# Fitting a helical minibinder to a cupin surface

How can a helix grip a surface rich in glycine and proline? Such a site offers exposed backbone and small nonpolar patches, so hydrogen bonding and packing must be satisfied together. The target here was a cupin domain-containing protein from unclassified Acidobacteriota, and the binder had 72 residues. All structures and outcomes were computed, with no affinity ever measured.

Target sequence: MAKTSFGAAVIPPQAVTASPVKRARGARMGVLIGPGQGAPNFITRRFVLAPGARIPAHRHPTIEHEQVMVRGEMVLGLDAEVRTVRAGDAMYLPAGCAHWYENRTTSEAEFLCVIPNTPDYETEWLEDPPEGAFLG

Starting binder: QRKLSEEEKERMMENYLDNMYRLYQQAKAAGDANPAERMDDSMDLQHQDAMSNGMSEEDFQEFVELFKKRVS

The two are predicted to dock like this:
């Protein structure tokens, strides 16, 4: 019998375990769809940022990101530009774009992030971990 | 956090091996002199995927050893 995969699937939120984001304060991430389902091209992640959360500035030379705000509001740094993003906004981050995220509100902020499934993600951190960051 | 059935674990292990081997072959085809060494970030992301799906650390390390054997 040839190897099997999950095939078509619906992933309920309780089936996904979220974990603290390394080097970030107050951010958690879970992979909704990726290699575990046998998905070959894309990895879809969900990020939740608690009030006061910060994902520090970084960039990836080879990886673009497609992101969609699901709920709440946060501040997004894109190179030199600083934007407020809210539920429904789509955010495109080209390869090499420096970016950071910060929740300056009193409610959770949530976004989805789609990245390519590639051999090398190479992360260049541009900022030290903030106070209270999860270090691994 | 949910527990994986043995059938789900076996399927995920196959999917992880297939995925990492395919990525390894892509790196080789692109002329990478040390393709296995450059896949640390992809392995870390696959570890995050495995944890998100409820795989135990022990089972993930079993996959890591299988992958290393396949590309050695």

The starting binder served as the first lead, and each design was compared with the current lead. Residues belong to the binder unless marked as the target's.

## The contact faces of helices 1 and 2

The first design combined N15Q, L23D, R38Q and Q48T. Asn15 had hydrogen-bonded to the backbone of target Gly36, Leu23 had rested on target Asn117 through Pro119, Arg38 had grazed target Asp120, and Gln48 had met target Met29. With these mutations applied, contact was predicted to weaken greatly. No reliable pose emerged. Burying a charge in place of Leu23 was one plausible cause.

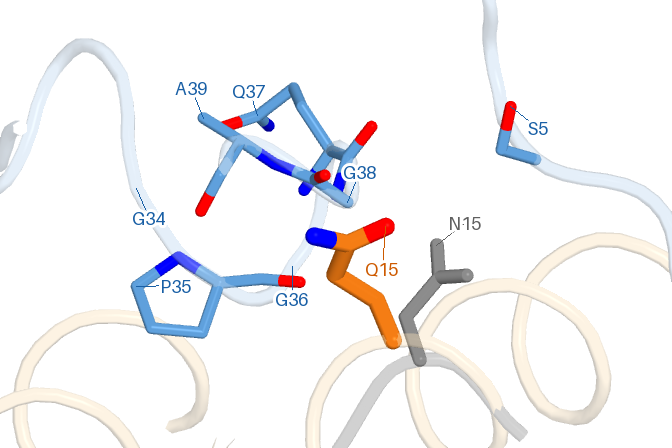
N15Q overlaid on the earlier pose near target Gly36 and Gly38, with the old side chain gray, the new one orange and target residues blue. Dashes in these pictures mark polar contacts in a single prediction; the discussion ignores those that don't recur across predictions.

Next came M12S, D18E, Q48M and D49Q. Met12 had touched target Phe6 and Gly36, Asp18 target Lys3, and Gln48 target Met29. Asp49 had sat against target Val31 and Pro35, bonding to the Gly36 backbone. The computed verdict was much weaker binding. The model could not place this binder confidently, leaving the cause unresolved.

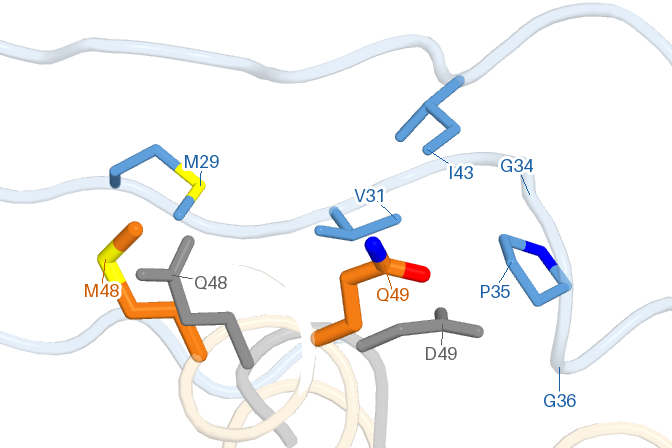
D49Q and Q48M near target Met29, Val31 and Pro35.

R11Q, Y16E and L45D followed. Arg11 had leaned on target Phe6, Tyr16 on target Pro35 and Gly36, and Leu45 on target Ile43, Ile115 and Tyr121. The bottom line was far poorer predicted binding, without a dependable pose. Carboxylates are costly to strip of water, so they probably suited neither nonpolar patch.

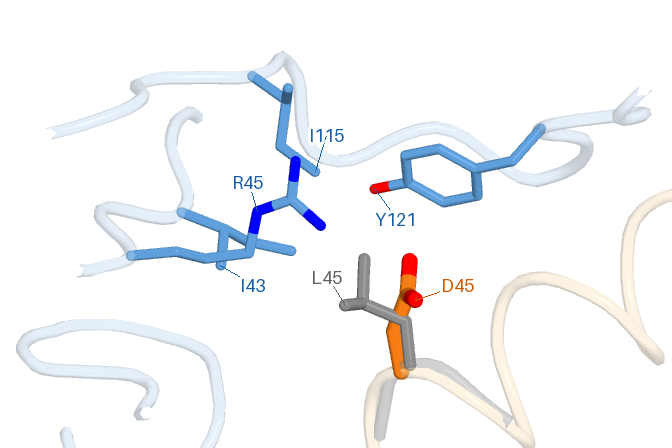
L45D overlaid on the earlier pose beside target Ile43, Ile115 and Tyr121.

## Helix 1 and the rim

Another design paired R11Q, at the contact with target Phe6, with E14K and N34D. Glu14 had only brushed target Thr4, and Asn34 had no steady partner. The modelled interaction was essentially unaffected. Gln11 kept the Phe6 contact while the other two stayed clear, suggesting tolerant positions.

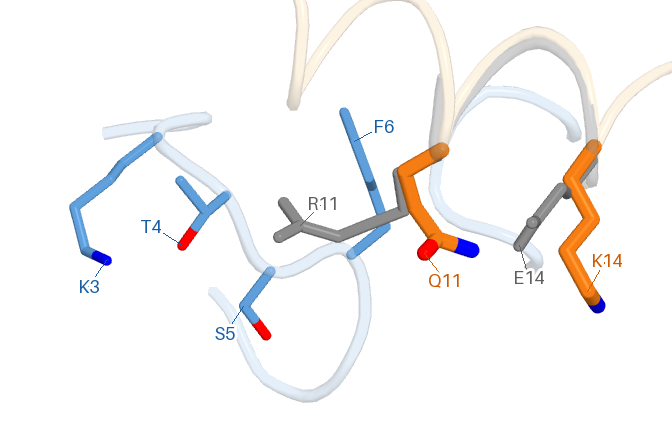
R11Q and E14K near target Thr4 and Phe6.

R11Q and E14K were then combined with M12L and N53S. Met12 had reached target Phe6 and Gly36, and Asn53 had bonded to target Gln37. Contact was expected to persist about unchanged. Gln11 and Leu12 left Phe6, Leu12 kept Gly36, and Ser53 lost its bond. Those lost contacts were apparently dispensable here.

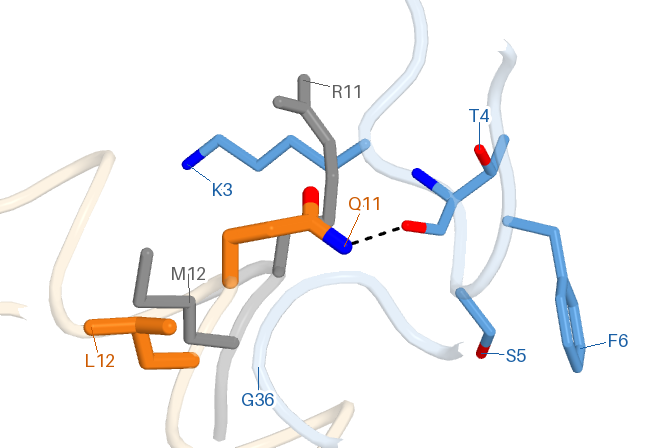
R11Q and M12L near target Phe6 and Gly36.

R2Y joined M12L and E14K in the next design. Arg2, in the N-terminal loop, had touched target Ala15. The best estimate was that binding stayed about level. Tyr2 found no steady partner and Leu12 again held only target Gly36, consistent with a forgiving rim.

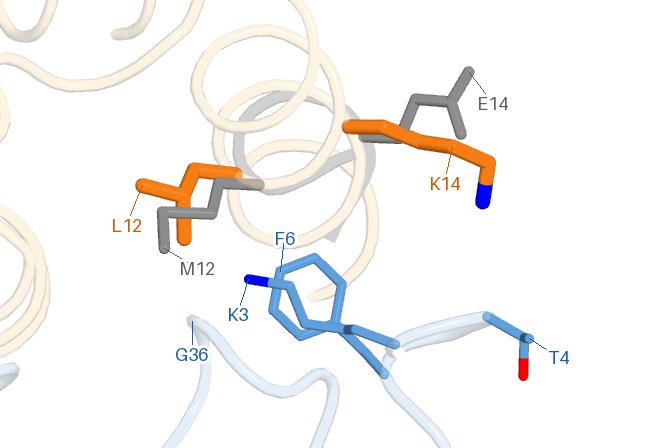
M12L and E14K near target Thr4, Phe6 and Gly36.

E8R, R22M, A27T and Q46N came together. Arg22 had lain on target Pro40 and Ala27 on target Pro119, while Glu8 and Gln46 had skimmed target Phe6 and Pro35. In sum, predicted binding was about the same. Met22 and Thr27 made looser contacts, perhaps offset by Asn46 settling on target Pro35 and Asp41 bonding to the target Tyr121 backbone.

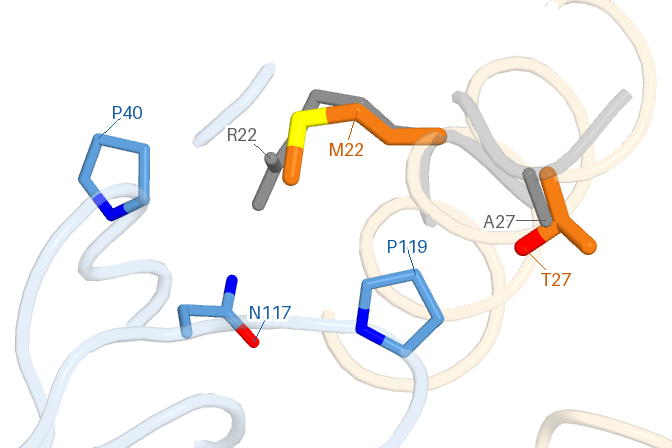
R22M and A27T near target Pro40 and Pro119.

## Helix 2 and the neighboring loops

The next set was R2M, M51L and S52L. Arg2 had met target Ala15, and Met51 had grazed target Thr17. Ser52 had nestled against target Gly30 and Val31, bonding to the backbones of target Thr17 and Val31. The modelled interaction suffered badly. Met2 kept its contact, but Leu52 lay against target Thr17 through Ser19 without those bonds. Leucine was probably too bulky for serine's niche, and it lacked the hydroxyl.

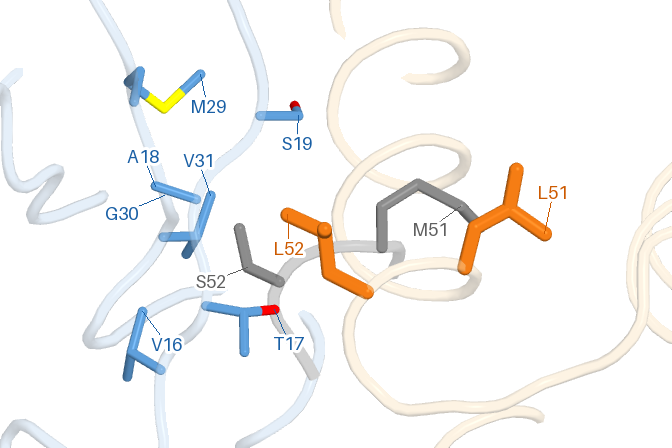
S52L and M51L near target Thr17, Ser19 and Val31.

E8M, D18S, M39Q and D49M were tested next. Glu8 and Met39 had lightly touched target Phe6 and Pro119, Asp18 had met target Lys3, and Asp49 had bonded to target Gly36. Contact was predicted to weaken. The first three positions disengaged. Met49 lost the bond and reached target Ile43, which Leu45 vacated, suggesting that the longer side chain crowded its neighbor.

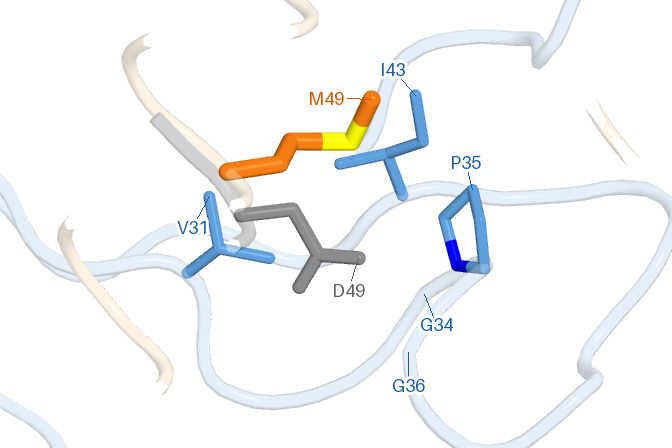
D49M near target Val31, Pro35 and Ile43.

Then came M12R, N19V and D41V. Met12 had contacted target Phe6 and Gly36, Asn19 had bonded to target Asn117 beside Pro35, and Asp41 had rested on target Tyr121. The calculation pointed to weaker binding. Each replacement kept some packing, but Val19 could not make the bond, and Ser52 and Asn53 also lost hydrogen bonds. Packing alone seemingly did not compensate.

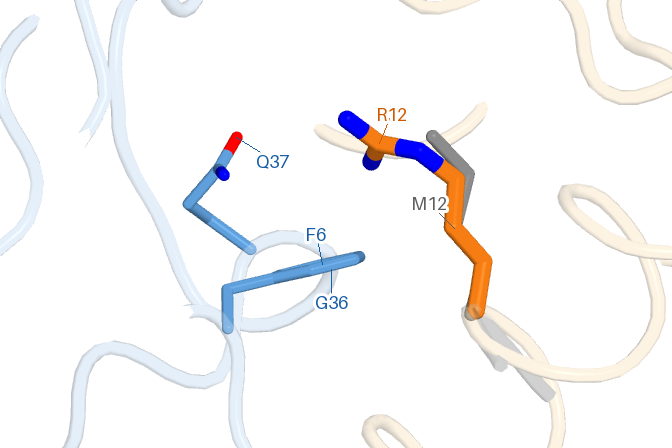
M12R near target Phe6, Gly36 and Gln37.

E14S, R22F, Q26V and D49H altered residues that had touched target Thr4, Pro40, Pro119 and the Val31/Pro35 patch, respectively. The upshot was far poorer predicted binding. No trustworthy pose was found. Bulk at position 49 was again a suspect, though it was not isolated.

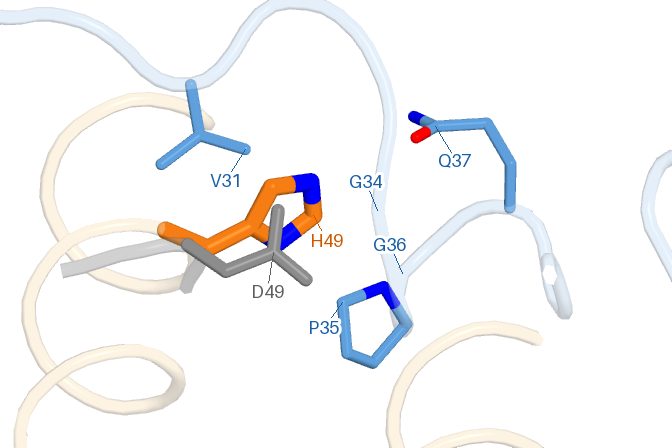
D49H overlaid on the earlier pose near target Val31, Pro35 and Gly36.

R2D, D18G, A27V and L45V changed the contacts with target Ala15, Lys3, Pro119 and the Ile43/Ile115/Tyr121 patch, respectively. The computed interaction was about as good as before. Asp2 and Gly18 disengaged, Val27 stayed on target Pro119, and Val45 retained only target Tyr121. Nonpolar character apparently mattered more at position 45 than exact size.

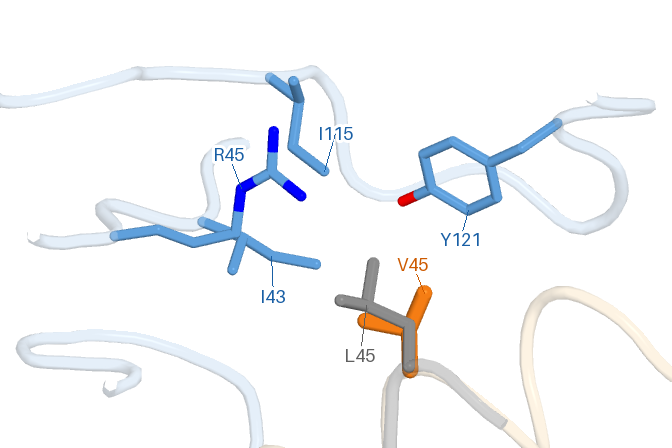
L45V beside target Ile43, Ile115 and Tyr121.

## The end of helix 2 and its surroundings

Q26E, D32A, N34D and N53Q formed the next design. Gln26 had packed against target Pro119, Asp32 and Asn34 had lacked steady partners, and Asn53 had bonded to target Gln37. Contact was predicted to strengthen, and this design became the current lead, carrying all four mutations forward. Glu26 loosened, while Gln53 bonded to the target Val31 backbone. Glutamine's extra reach was a plausible benefit, but it was never tested alone.

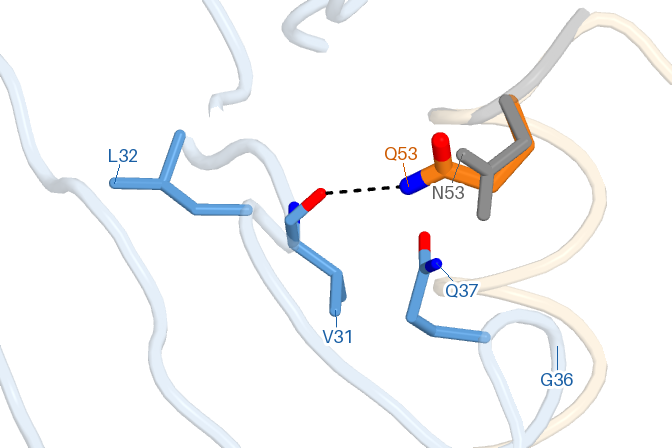
N53Q near target Val31, Leu32 and Gln37.

On this lead came R38D, D49L and S52N. Arg38 had formed a salt bridge with target Asp120, while Asp49 and Ser52 had kept their backbone bonds. The forecast was much weaker binding. Asp38 lost the bridge, and Leu49 met target Ile43 but lost the bond to target Gly36. Asn52 made a different set of hydrogen bonds, now including target Ser19 and Met29. Charge repulsion and crowding could have outweighed them.

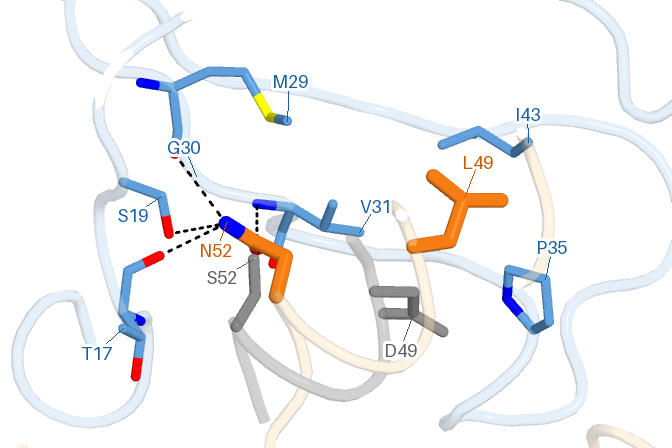
S52N and D49L near target Thr17, Met29, Val31 and Ile43.

N15Q, L45R and S52V followed. Asn15 had bonded to target Gly36, Leu45 had covered target Ile43, and Ser52 had bridged target Thr17 and Val31. The net prediction was far poorer binding, with no credible pose. As with aspartate, arginine probably suited the nonpolar site at position 45 badly, though the other mutations may have contributed.

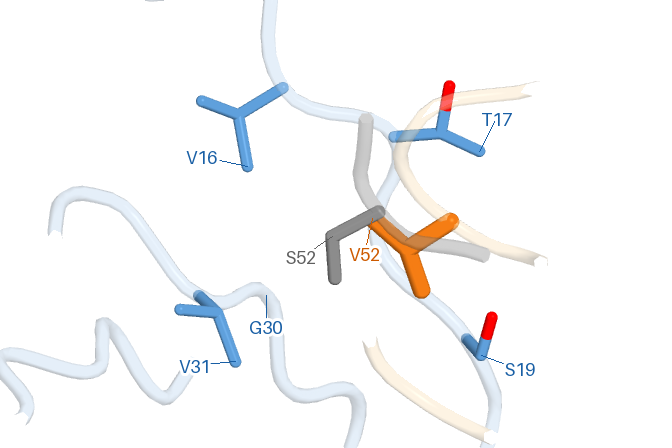
S52V near target Thr17, Gly30 and Val31.

Next were R22E, M51E and Q53L. Arg22 and Gln53 had bonded to the backbones of target Pro40 and Val31, while Met51 had brushed target Thr17. The modelled interaction suffered. The glutamates made only glancing contacts, and Leu53 lay on target Gly36 and Gln37. Neither Glu22 nor Leu53 had a side-chain donor, which likely explained the loss.

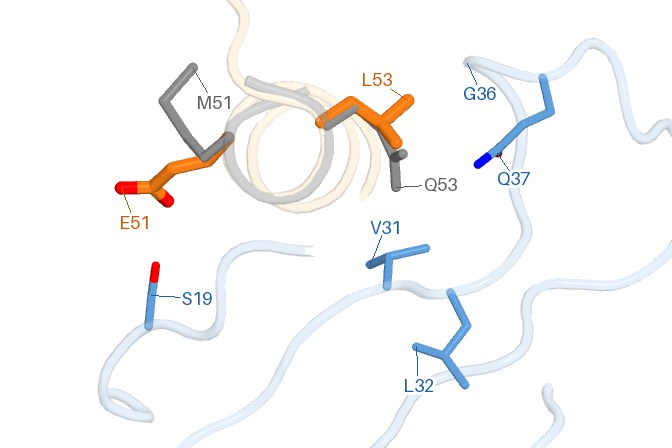
Q53L and M51E near target Ser19, Val31 and Gln37.

Another design combined R2Y, R11Q and D49G. In the current lead, Arg2 and Arg11 had no steady contacts, and Asp49 had sat against target Val31, Gly34 and Pro35, bonding to Gly36. Contact was predicted to strengthen, and all three mutations were kept. Tyr2 packed against target Met1, Gln14 and Ala15 and bonded to the Met1 backbone. Gln11 stayed free, and Gly49 only grazed target Val31. Removing aspartate may have relieved crowding or the cost of burying a charge. Tyr2 may also have helped, although it had made no steady contact in its earlier design.

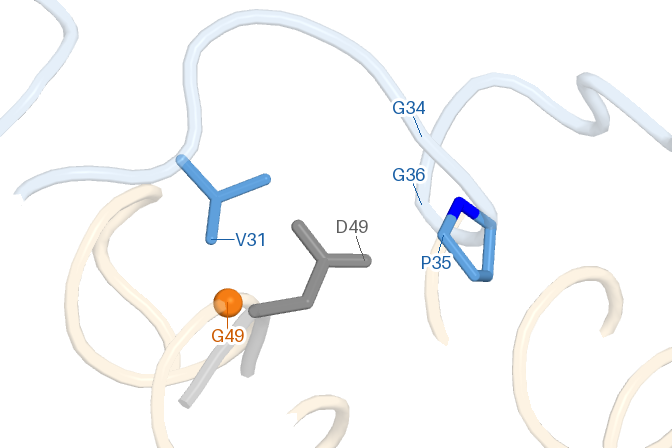
D49G near target Val31, Gly34, Pro35 and Gly36.

## What the target asks of a binder

That last design was the best overall, with a confidently modelled interface and far better predicted binding than the start. It carried R2Y, R11Q, Q26E, D32A, N34D, D49G and N53Q.

Final binder: QYKLSEEEKEQMMENYLDNMYRLYQEAKAAGAADPAERMDDSMDLQHQGAMSQGMSEEDFQEFVELFKKRVS

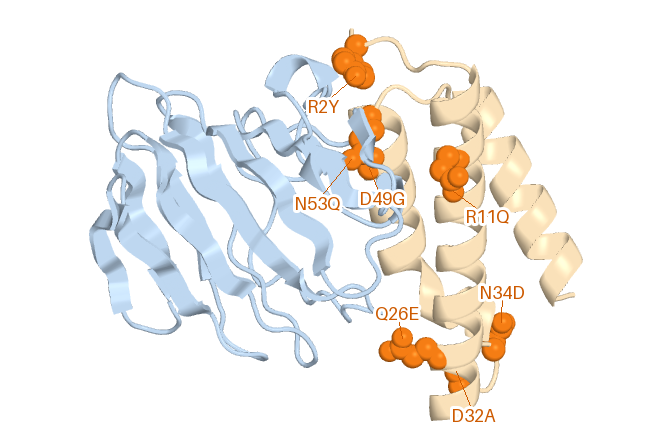
The final complex, with the target pale blue, the binder pale orange and side chains that differ from the start as orange spheres.

Because mutations came in groups, the preferences at single positions are inferences. On helix 1, the predictions favored keeping Asn15 and Asn19 for bonds to target Gly36 and Asn117, with Tyr16 and Leu23 covering target Pro35 and Pro119. On helix 2, they favored Arg38 opposite target Asp120, Asp41 and Ser42 along the same target loop, and leucine or valine at position 45.

Around target Val31, the predictions favored glycine at position 49, a small hydroxyl at 52 and glutamine at 53. Tyrosine at position 2 could add rim contacts, while positions 11, 14 and 34 appeared tolerant. They disfavored acids at 16, 23 and 38, either charge at 45, and anything larger than aspartate at 49 or serine at 52.